# Tuning an antibody Fv against a phage coil-containing protein

The binder covers a largely helical surface, where acidic and basic side chains lie among exposed aromatic ones. Its heavy chain lies along one helix and the loop that follows, while its light chain sits against the next helix. The target is a coil-containing protein from an unclassified member of the Caudoviricetes, the tailed phages, and the sequence may represent just one domain.

Target: MGNLPRYHHKADREFIKTSVSKLPVHWRKQVIDAYSDKYKETLYSEPNENMRENRARHFANAWLRGYVKKYQERYLQKPANNG

Starting Fv: VH: QVQLQQSDAELVKPGASVKISCKASGYNVNYIRMHWVKQKPEQGLEWIGYIRPYDGDTKYNEKFKGKATLTADKSSSTAYMQLNSLTSEDSAVYFCKMIYAAYWGQGTTLTVSS VL: DIVMTQSQKFMSTSLGNRVSVTCKASQNIGNNLAWFQQKPGQSPKTLIYSANSRLSGVPDRFTGSGSGTDFTLTINNVQSEDLAEYFCQQIDSYPYTFGGGTKLEIK

The two are predicted to dock like this:
Amino acid sequence: MGNLPRYHHKADREFIKTSVSKLPVHWRKQVIDAYSDKYKETLYSEPNENMRENRARHFANAWLRGYVKKYQERYLQKPANNG
Amino acid sequence: QVQLQQSDAELVKPGASVKISCKASGYNVNYIRMHWVKQKPEQGLEWIGYIRPYDGDTKYNEKFKGKATLTADKSSSTAYMQLNSLTSEDSAVYFCKMIYAAYWGQGTTLTVSS
Amino acid sequence: DIVMTQSQKFMSTSLGNRVSVTCKASQNIGNNLAWFQQKPGQSPKTLIYSANSRLSGVPDRFTGSGSGTDFTLTINNVQSEDLAEYFCQQIDSYPYTFGGGTKLEIK
Repeated sequence: MGNLPRYHHKADREFIKTSVSKLPVHWRKQVIDAYSDKYKETLYSEPNENMRENRARHFANAWLRGYVKKYQERYLQKPANNG
Repeated sequence: QVQLQQSDAELVKPGASVKISCKASGYNVNYIRMHWVKQKPEQGLEWIGYIRPYDGDTKYNEKFKGKATLTADKSSSTAYMQLNSLTSEDSAVYFCKMIYAAYWGQGTTLTVSS
Repeated sequence: DIVMTQSQKFMSTSLGNRVSVTCKASQNIGNNLAWFQQKPGQSPKTLIYSANSRLSGVPDRFTGSGSGTDFTLTINNVQSEDLAEYFCQQIDSYPYTFGGGTKLEIK
């Protein structure tokens, strides 16, 4: 579906979908594209074929977690007006 | 062990141009961004920009626009940096690097001397 | 531009001790921070990415911590080969920027 990065590991699909769904709709495409770019670049930066996917998954997933946390801390940490 | 091999040190006169190369032997780096960094003694490190050899996607630090031109040859997996209108302020060690790799290129020393 | 500040230019320690090198970003960079080591006369070597992820071959006595604006590289059980300059770099936003460096000396 169009809600997944072109480059990603199949085991991470639910994590990616859940994480991206926490972001404003208008940001989702750019975040999905950025995830794909980081996965791809990290994959090709690892010369050991046995470690490529693990490193790419680690980098891209860590980046996405940080991105979502940064968004939540900046924009969603409003106390409810009920007090 | 992938290593980034840079071209040899250069000694040049003010006003000249130089072209520094960066190549990964036996490893295809066309799909990654090759970054360039300037290091002067006592002034630290400055990011110059990157190029991705596959499609020529390029970004410059504004401070180096007009000074540096980044190009690549994807058939040889080689990135290049040309520095124009050289002055003594351009004397430095220049490195290429990949963001997610442990090692940088070995560095290319540029000395601009009248 | 994001300014990266390493407030200690020089640090001195003894073998076996623990030292901490700090790095402060002028705005929230999440975990998009790398640490690298440069020994005299050598090119830099990346130690840590994503604030706390060691690259392959980096001893576990090197640990990274922090997020947002305040980051620390901790070296436990300092060895003689740790004599070097340590730099942070943010990779959150272009232009990527470096801290000014911290030279570690062993007395």

Every structure and binding outcome here comes from computational prediction, and none from an experiment. Residues are numbered sequentially along each chain, without a standard antibody scheme. Each variant is built on the incumbent, the best design so far, and compared with it.

## 1. Light-chain N32Y

Light-chain N32, in CDR-L1, only grazes target W63. Replacing it with tyrosine is expected to reduce affinity sharply, so the starting design remains the incumbent.

The variant has no reliably predicted binding arrangement, which leaves no new contacts to inspect. A tyrosine could in principle stack against tryptophan, but there may be too little room for the ring. A faint contact does not guarantee empty space nearby.

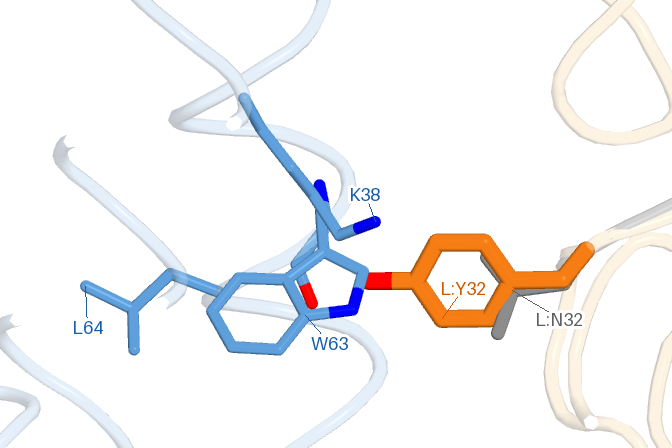
Light-chain N32Y laid onto the earlier pose near target K38, W63 and L64, with the old side chain in gray, the new in orange and target residues in blue. Here and below, any dashes link polar atoms that lie close in one sampled model; a bond that most other predictions lack is treated as absent in the text.

## 2. Light-chain S53P

This change puts proline in CDR-L2, where light-chain S53 hydrogen-bonds to target H58. Affinity is expected to stay about the same, and the serine is kept.

Proline cannot make the hydrogen bond, but it packs against H58. Elsewhere, heavy-chain Y27 gains packing and a hydrogen bond at target S45. These gains may offset the loss, or the serine's bond may be worth little because water can satisfy the same groups.

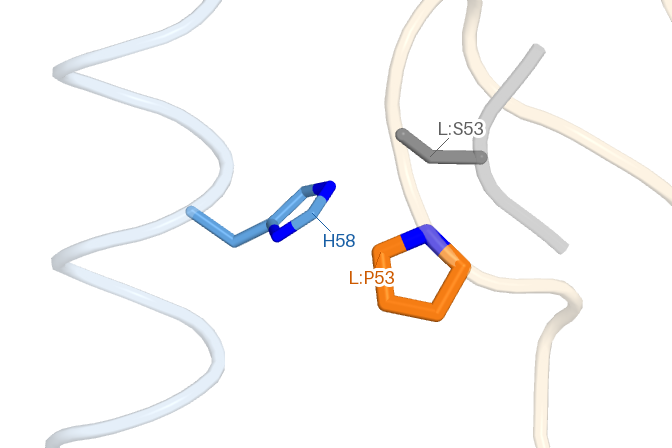
Light-chain S53P beside target H58, with the old binder laid onto the new pose.

## 3. Light-chain S50T

Light-chain S50, also in CDR-L2, makes marginal contact with target F59 and here becomes threonine. The expected effect on affinity is negligible, and the incumbent stands.

Threonine, larger by a methyl group, packs against F59. Hydrogen bonds also appear from heavy-chain Y27 to the target S45 backbone and from the light-chain N28 backbone to target K70. The site seems to accept a little more bulk, but extra contacts need not add up to a better design.

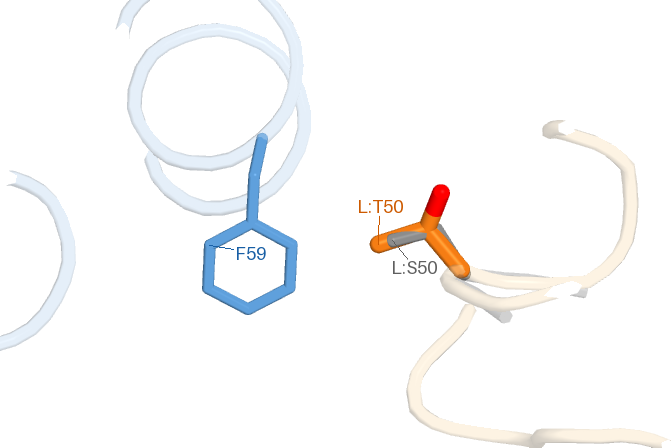
Light-chain S50T beside target F59.

## 4. Heavy-chain R33Q

Heavy-chain R33, in CDR-H1, forms salt bridges with target D37 and E41. It also packs against E41 and hydrogen-bonds to it through its own backbone. With glutamine in its place, a large reduction in affinity is expected, and the change is dropped.

No dependable pose emerges. D37 and E41 lie one helical turn apart, forming an acidic patch that a long, positive arginine can span. Glutamine is shorter and neutral, so it probably cannot anchor the loop there.

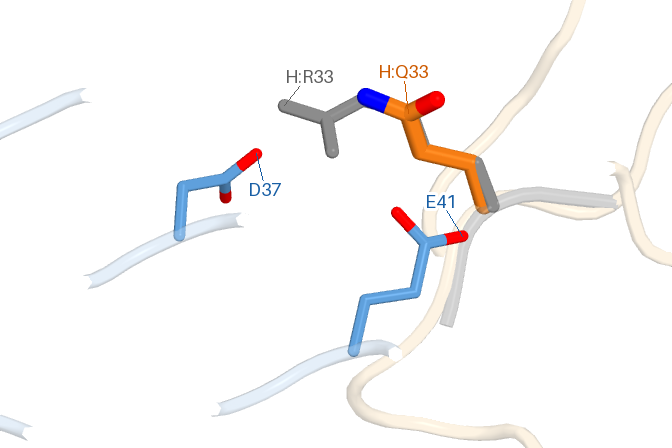
Heavy-chain R33Q laid onto the earlier pose, with target D37 and E41.

## 5. Heavy-chain I32Y

The neighboring heavy-chain I32 rests against target E41 and Y44. Tyrosine here is expected to reduce affinity greatly, leaving the incumbent in place.

The prediction again fails to settle on a complex. This position lies close against the target helix, and a large ring may crowd it or disturb the loop that presents heavy-chain R33.

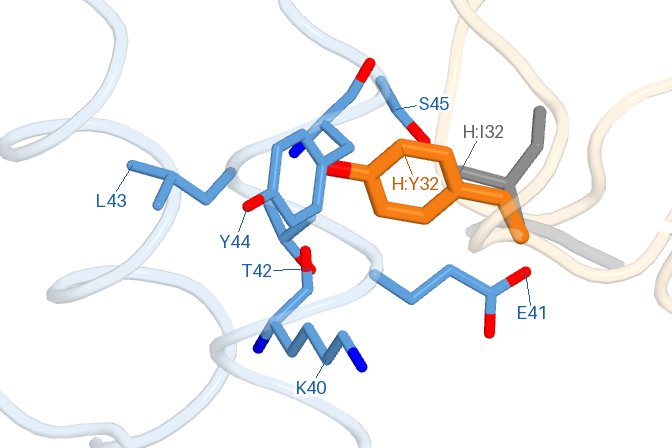
Heavy-chain I32Y laid onto the earlier pose, alongside target K40 through S45.

## 6. Heavy-chain Y27R

Heavy-chain Y27, in CDR-H1, packs against target Y44 and P47 and hydrogen-bonds to the Y44 backbone. The change to arginine is expected to enhance affinity, and this variant becomes the incumbent.

The arginine itself only brushes Y44, so its direct contacts do not explain the result. The gains lie elsewhere: heavy-chain N28 packs on target Y44, heavy-chain Y100 packs on target T42, and the light-chain N28 backbone hydrogen-bonds to target K70. Removing the ring may let the Fv settle differently, and a positive charge may suit the nearby target E46 and E49.

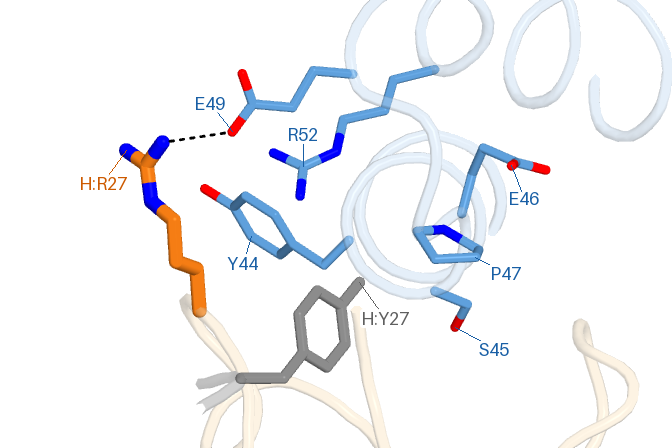
Heavy-chain Y27R near target Y44, S45, E46, P47, E49 and R52.

## 7. Heavy-chain Y31L

Leucine replaces heavy-chain Y31, a CDR-H1 residue lying against target K40 and Y44. This is expected to reduce affinity, so the tyrosine stays.

Leucine keeps the Y44 contact but loses K40. Some packing appears elsewhere, while backbone hydrogen bonds from light-chain N28 to target K70 and from light-chain R54 to target R55 disappear. A broad aromatic ring probably covers the lysine's hydrocarbon stem and the neighboring tyrosine better than a shorter, branched side chain can.

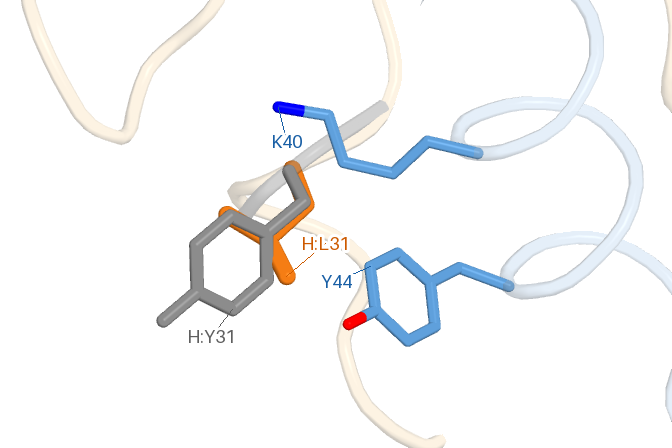
Heavy-chain Y31L with target K40 and Y44.

## 8. Heavy-chain R33Q with heavy-chain R27 present

Glutamine is tried at heavy-chain position 33 in the current incumbent, where R33 still pairs with target D37 and E41. Once more, the change is expected to reduce affinity severely and is discarded.

The variant cannot be placed on the target with confidence. The arginine at heavy-chain position 27 does not compensate, which suggests that the charge is needed directly opposite the acidic patch.

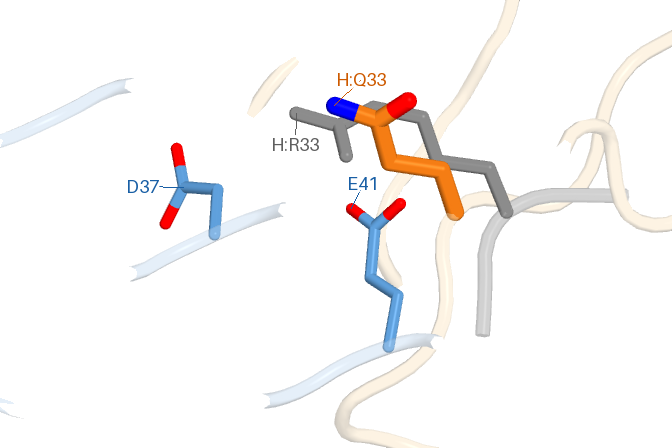
Heavy-chain R33Q with target D37 and E41.

## 9. Heavy-chain I32P

Heavy-chain I32, still packed against target E41 and Y44, now becomes proline. Enhanced affinity is expected, and the new incumbent carries both heavy-chain Y27R and I32P.

Proline keeps the same packing partners while its neighbors gain contacts. Heavy-chain Y31 hydrogen-bonds to target D37 and packs on E41, and the heavy-chain R27 backbone hydrogen-bonds to target R52. The light chain gives up hydrogen bonds to target H58 and R55. Proline is compact and restricts the backbone, so it may hold CDR-H1 in a shape that fits the helix. That reading also agrees with the poor showing of tyrosine here.

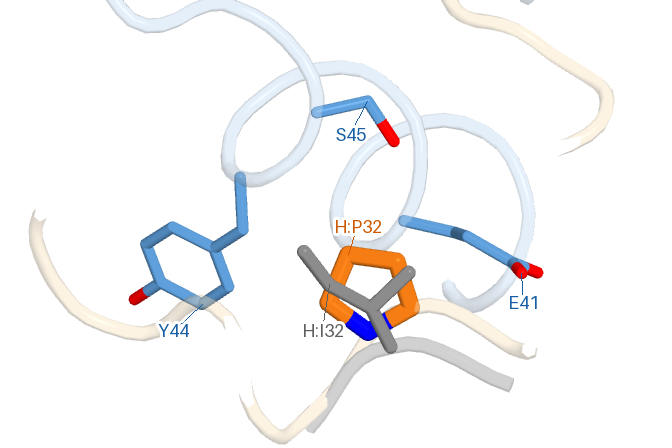
Heavy-chain I32P against target E41, Y44 and S45.

## 10. Heavy-chain I99G and A101V

Two changes arrive together in CDR-H3. Heavy-chain I99, which has no consistent target contact, becomes glycine, and heavy-chain A101, which grazes target S45 and R55, becomes valine. The pair is expected to enhance affinity greatly, and both changes join the incumbent.

The glycine lightly touches target E41 and S45, and the valine packs against target R55 and F59. Heavy-chain Y100 gains a hydrogen bond to target D37, while heavy-chain Y103 packs on target S45 and hydrogen-bonds to E46. Light-chain N31 loses its packing on target G66. Glycine may let the loop sit closer while valine fills a small nonpolar space, but neither change is tested alone, so the credit cannot be divided.

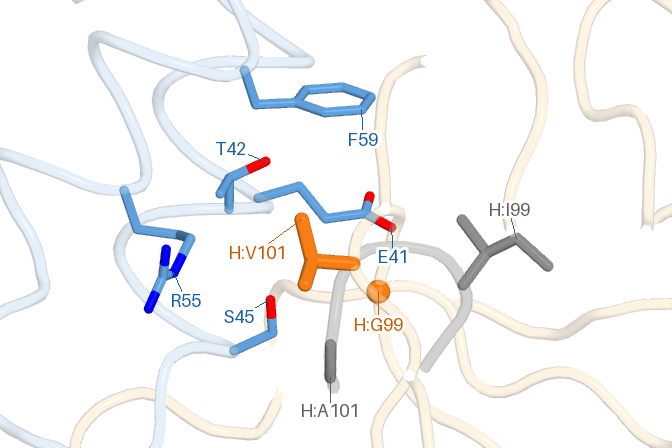
Heavy-chain I99G and A101V with target E41, T42, S45, R55 and F59.

## 11. Light-chain N31H

Light-chain N31, in CDR-L1, hydrogen-bonds to the backbone of target A62. Histidine at this position is expected to reduce affinity and is not carried forward.

The hydrogen bond vanishes, leaving only glancing contact with target A62 and G66. These small residues leave the helix backbone accessible. Asparagine's amide apparently has the geometry to reach it, whereas the bulkier histidine ring does not.

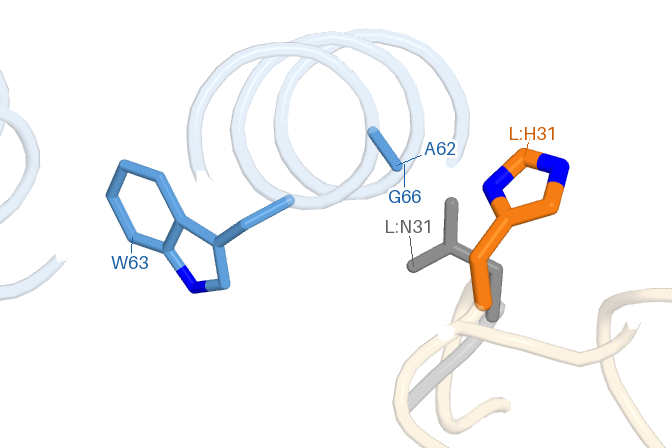
Light-chain N31H near target A62, W63 and G66.

## 12. Heavy-chain Y100R

Heavy-chain Y100, in CDR-H3, hydrogen-bonds to target D37 and K38 and packs against K38, E41 and F59. Exchanging it for arginine brings a steep expected reduction in affinity, and the incumbent is retained.

Arginine forms salt bridges with D37 and E41 and still touches F59. However, it brings positive charge close to K38 and loses the packing on K38 and E41. The heavy-chain R27 backbone bond to target R52 also goes. Heavy-chain R33 and R52 already serve the acidic patch, so another positive charge probably adds repulsion where a neutral ring fits well.

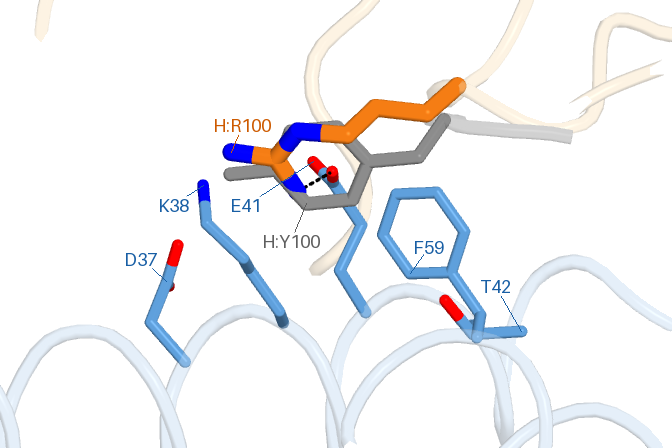
Heavy-chain Y100R among target D37, K38, E41, T42 and F59.

## 13. Heavy-chain V101R

Arginine is introduced at heavy-chain V101, which packs against target R55 and F59. Affinity is expected to fall drastically, so valine remains.

No trustworthy pose is predicted. A long, positive side chain would probably crowd a space that accommodates alanine or valine, and target R55 would be likely to repel it.

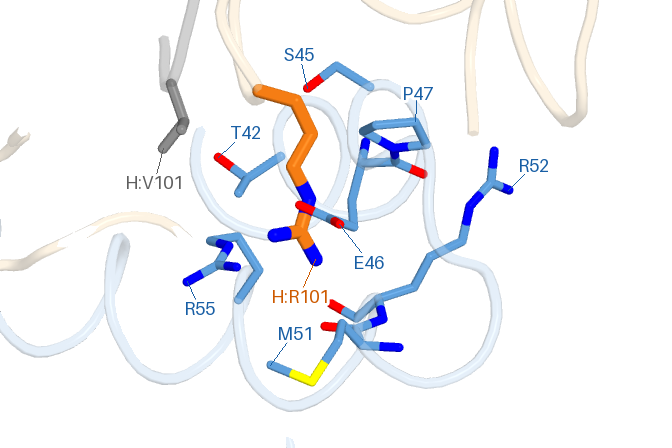
Heavy-chain V101R laid onto the earlier pose, near target T42, S45, E46, P47, M51, R52 and R55.

## 14. Heavy-chain Y103P

At the end of CDR-H3, heavy-chain Y103 lies along target S45, E46 and P47 and hydrogen-bonds to E46. A proline here is expected to reduce affinity, and the incumbent is unchanged.

Proline touches only P47. Heavy-chain V2 picks up packing on target S45, but heavy-chain Y100 loses its hydrogen bond to target D37. The tyrosine's reach and hydroxyl seem useful where the target helix turns into a loop, and proline may also shift CDR-H3.

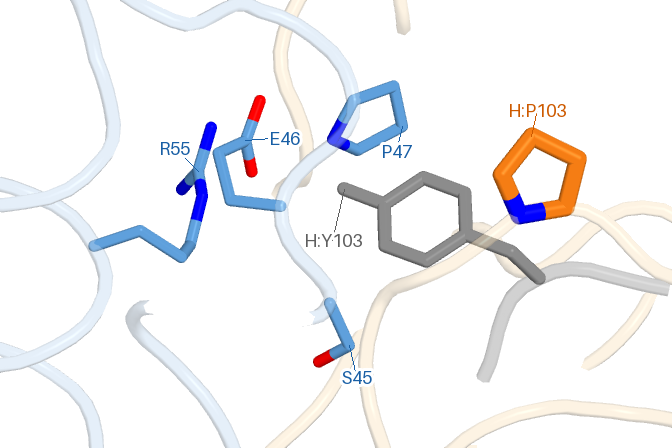
Heavy-chain Y103P with target S45, E46, P47 and R55.

## 15. Heavy-chain P32L

Heavy-chain P32, which now packs against target E41, Y44 and S45, becomes leucine. The change is expected to reduce affinity substantially, and proline is kept.

Leucine touches the same residues, and heavy-chain Y103 gains a hydrogen bond to the target S45 backbone. Yet heavy-chain R27 loses both its backbone bond to target R52 and the salt bridge to target E49 that it makes in the incumbent. Heavy-chain V2 also leaves target P47. Since proline fares better than isoleucine, leucine or tyrosine here, compactness and loop shape probably matter more than hydrophobic bulk.

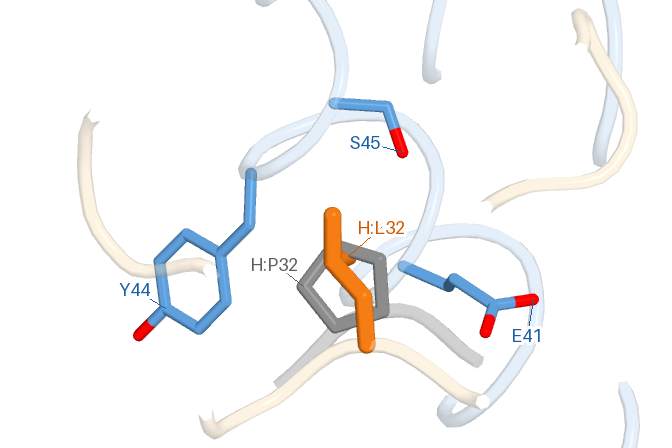
Heavy-chain P32L against target E41, Y44 and S45.

## The resulting design

The best design is variant 10, which carries heavy-chain Y27R, I32P, I99G and A101V with the original light chain. Its interface is predicted with confidence, and the changes together are expected to enhance affinity greatly over the start.

Final Fv: VH: QVQLQQSDAELVKPGASVKISCKASGRNVNYPRMHWVKQKPEQGLEWIGYIRPYDGDTKYNEKFKGKATLTADKSSSTAYMQLNSLTSEDSAVYFCKMGYVAYWGQGTTLTVSS VL: DIVMTQSQKFMSTSLGNRVSVTCKASQNIGNNLAWFQQKPGQSPKTLIYSANSRLSGVPDRFTGSGSGTDFTLTINNVQSEDLAEYFCQQIDSYPYTFGGGTKLEIK

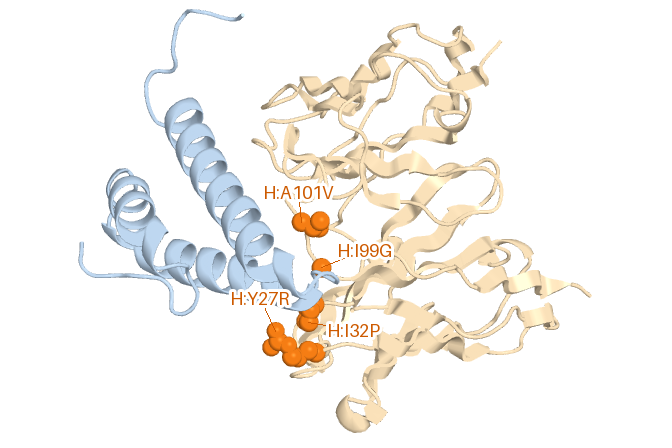
The whole final complex, with the target in pale blue, the binder in pale orange and side chains that differ from the start as orange spheres.

## What this target wants from a binder

The predictions favor an interface centered on the target helix from D37 to S45. Its acidic D37 and E41 call for arginine at heavy-chain position 33, with heavy-chain R52 alongside. Tyrosines at heavy-chain positions 31, 100 and 103 combine broad packing with hydrogen bonds, covering target K40 and Y44, K38 and F59, and S45 to P47, respectively.

Between these large side chains, compact ones are favored: proline at heavy-chain position 32, and glycine at 99 together with valine at 101. Arginine is preferred to tyrosine at heavy-chain position 27, where it reaches target E49 in the final model. On the next helix, light-chain N31 suits the exposed backbone of target A62, while the changes tried at light-chain positions 50 and 53 make little predicted difference.

The predictions argue against removing the charge of heavy-chain R33, placing arginine beside target K38 or R55, and putting bulky side chains at position 32 of either chain. They also disfavor trading the interface tyrosines at heavy-chain positions 31 and 103 for smaller nonpolar residues.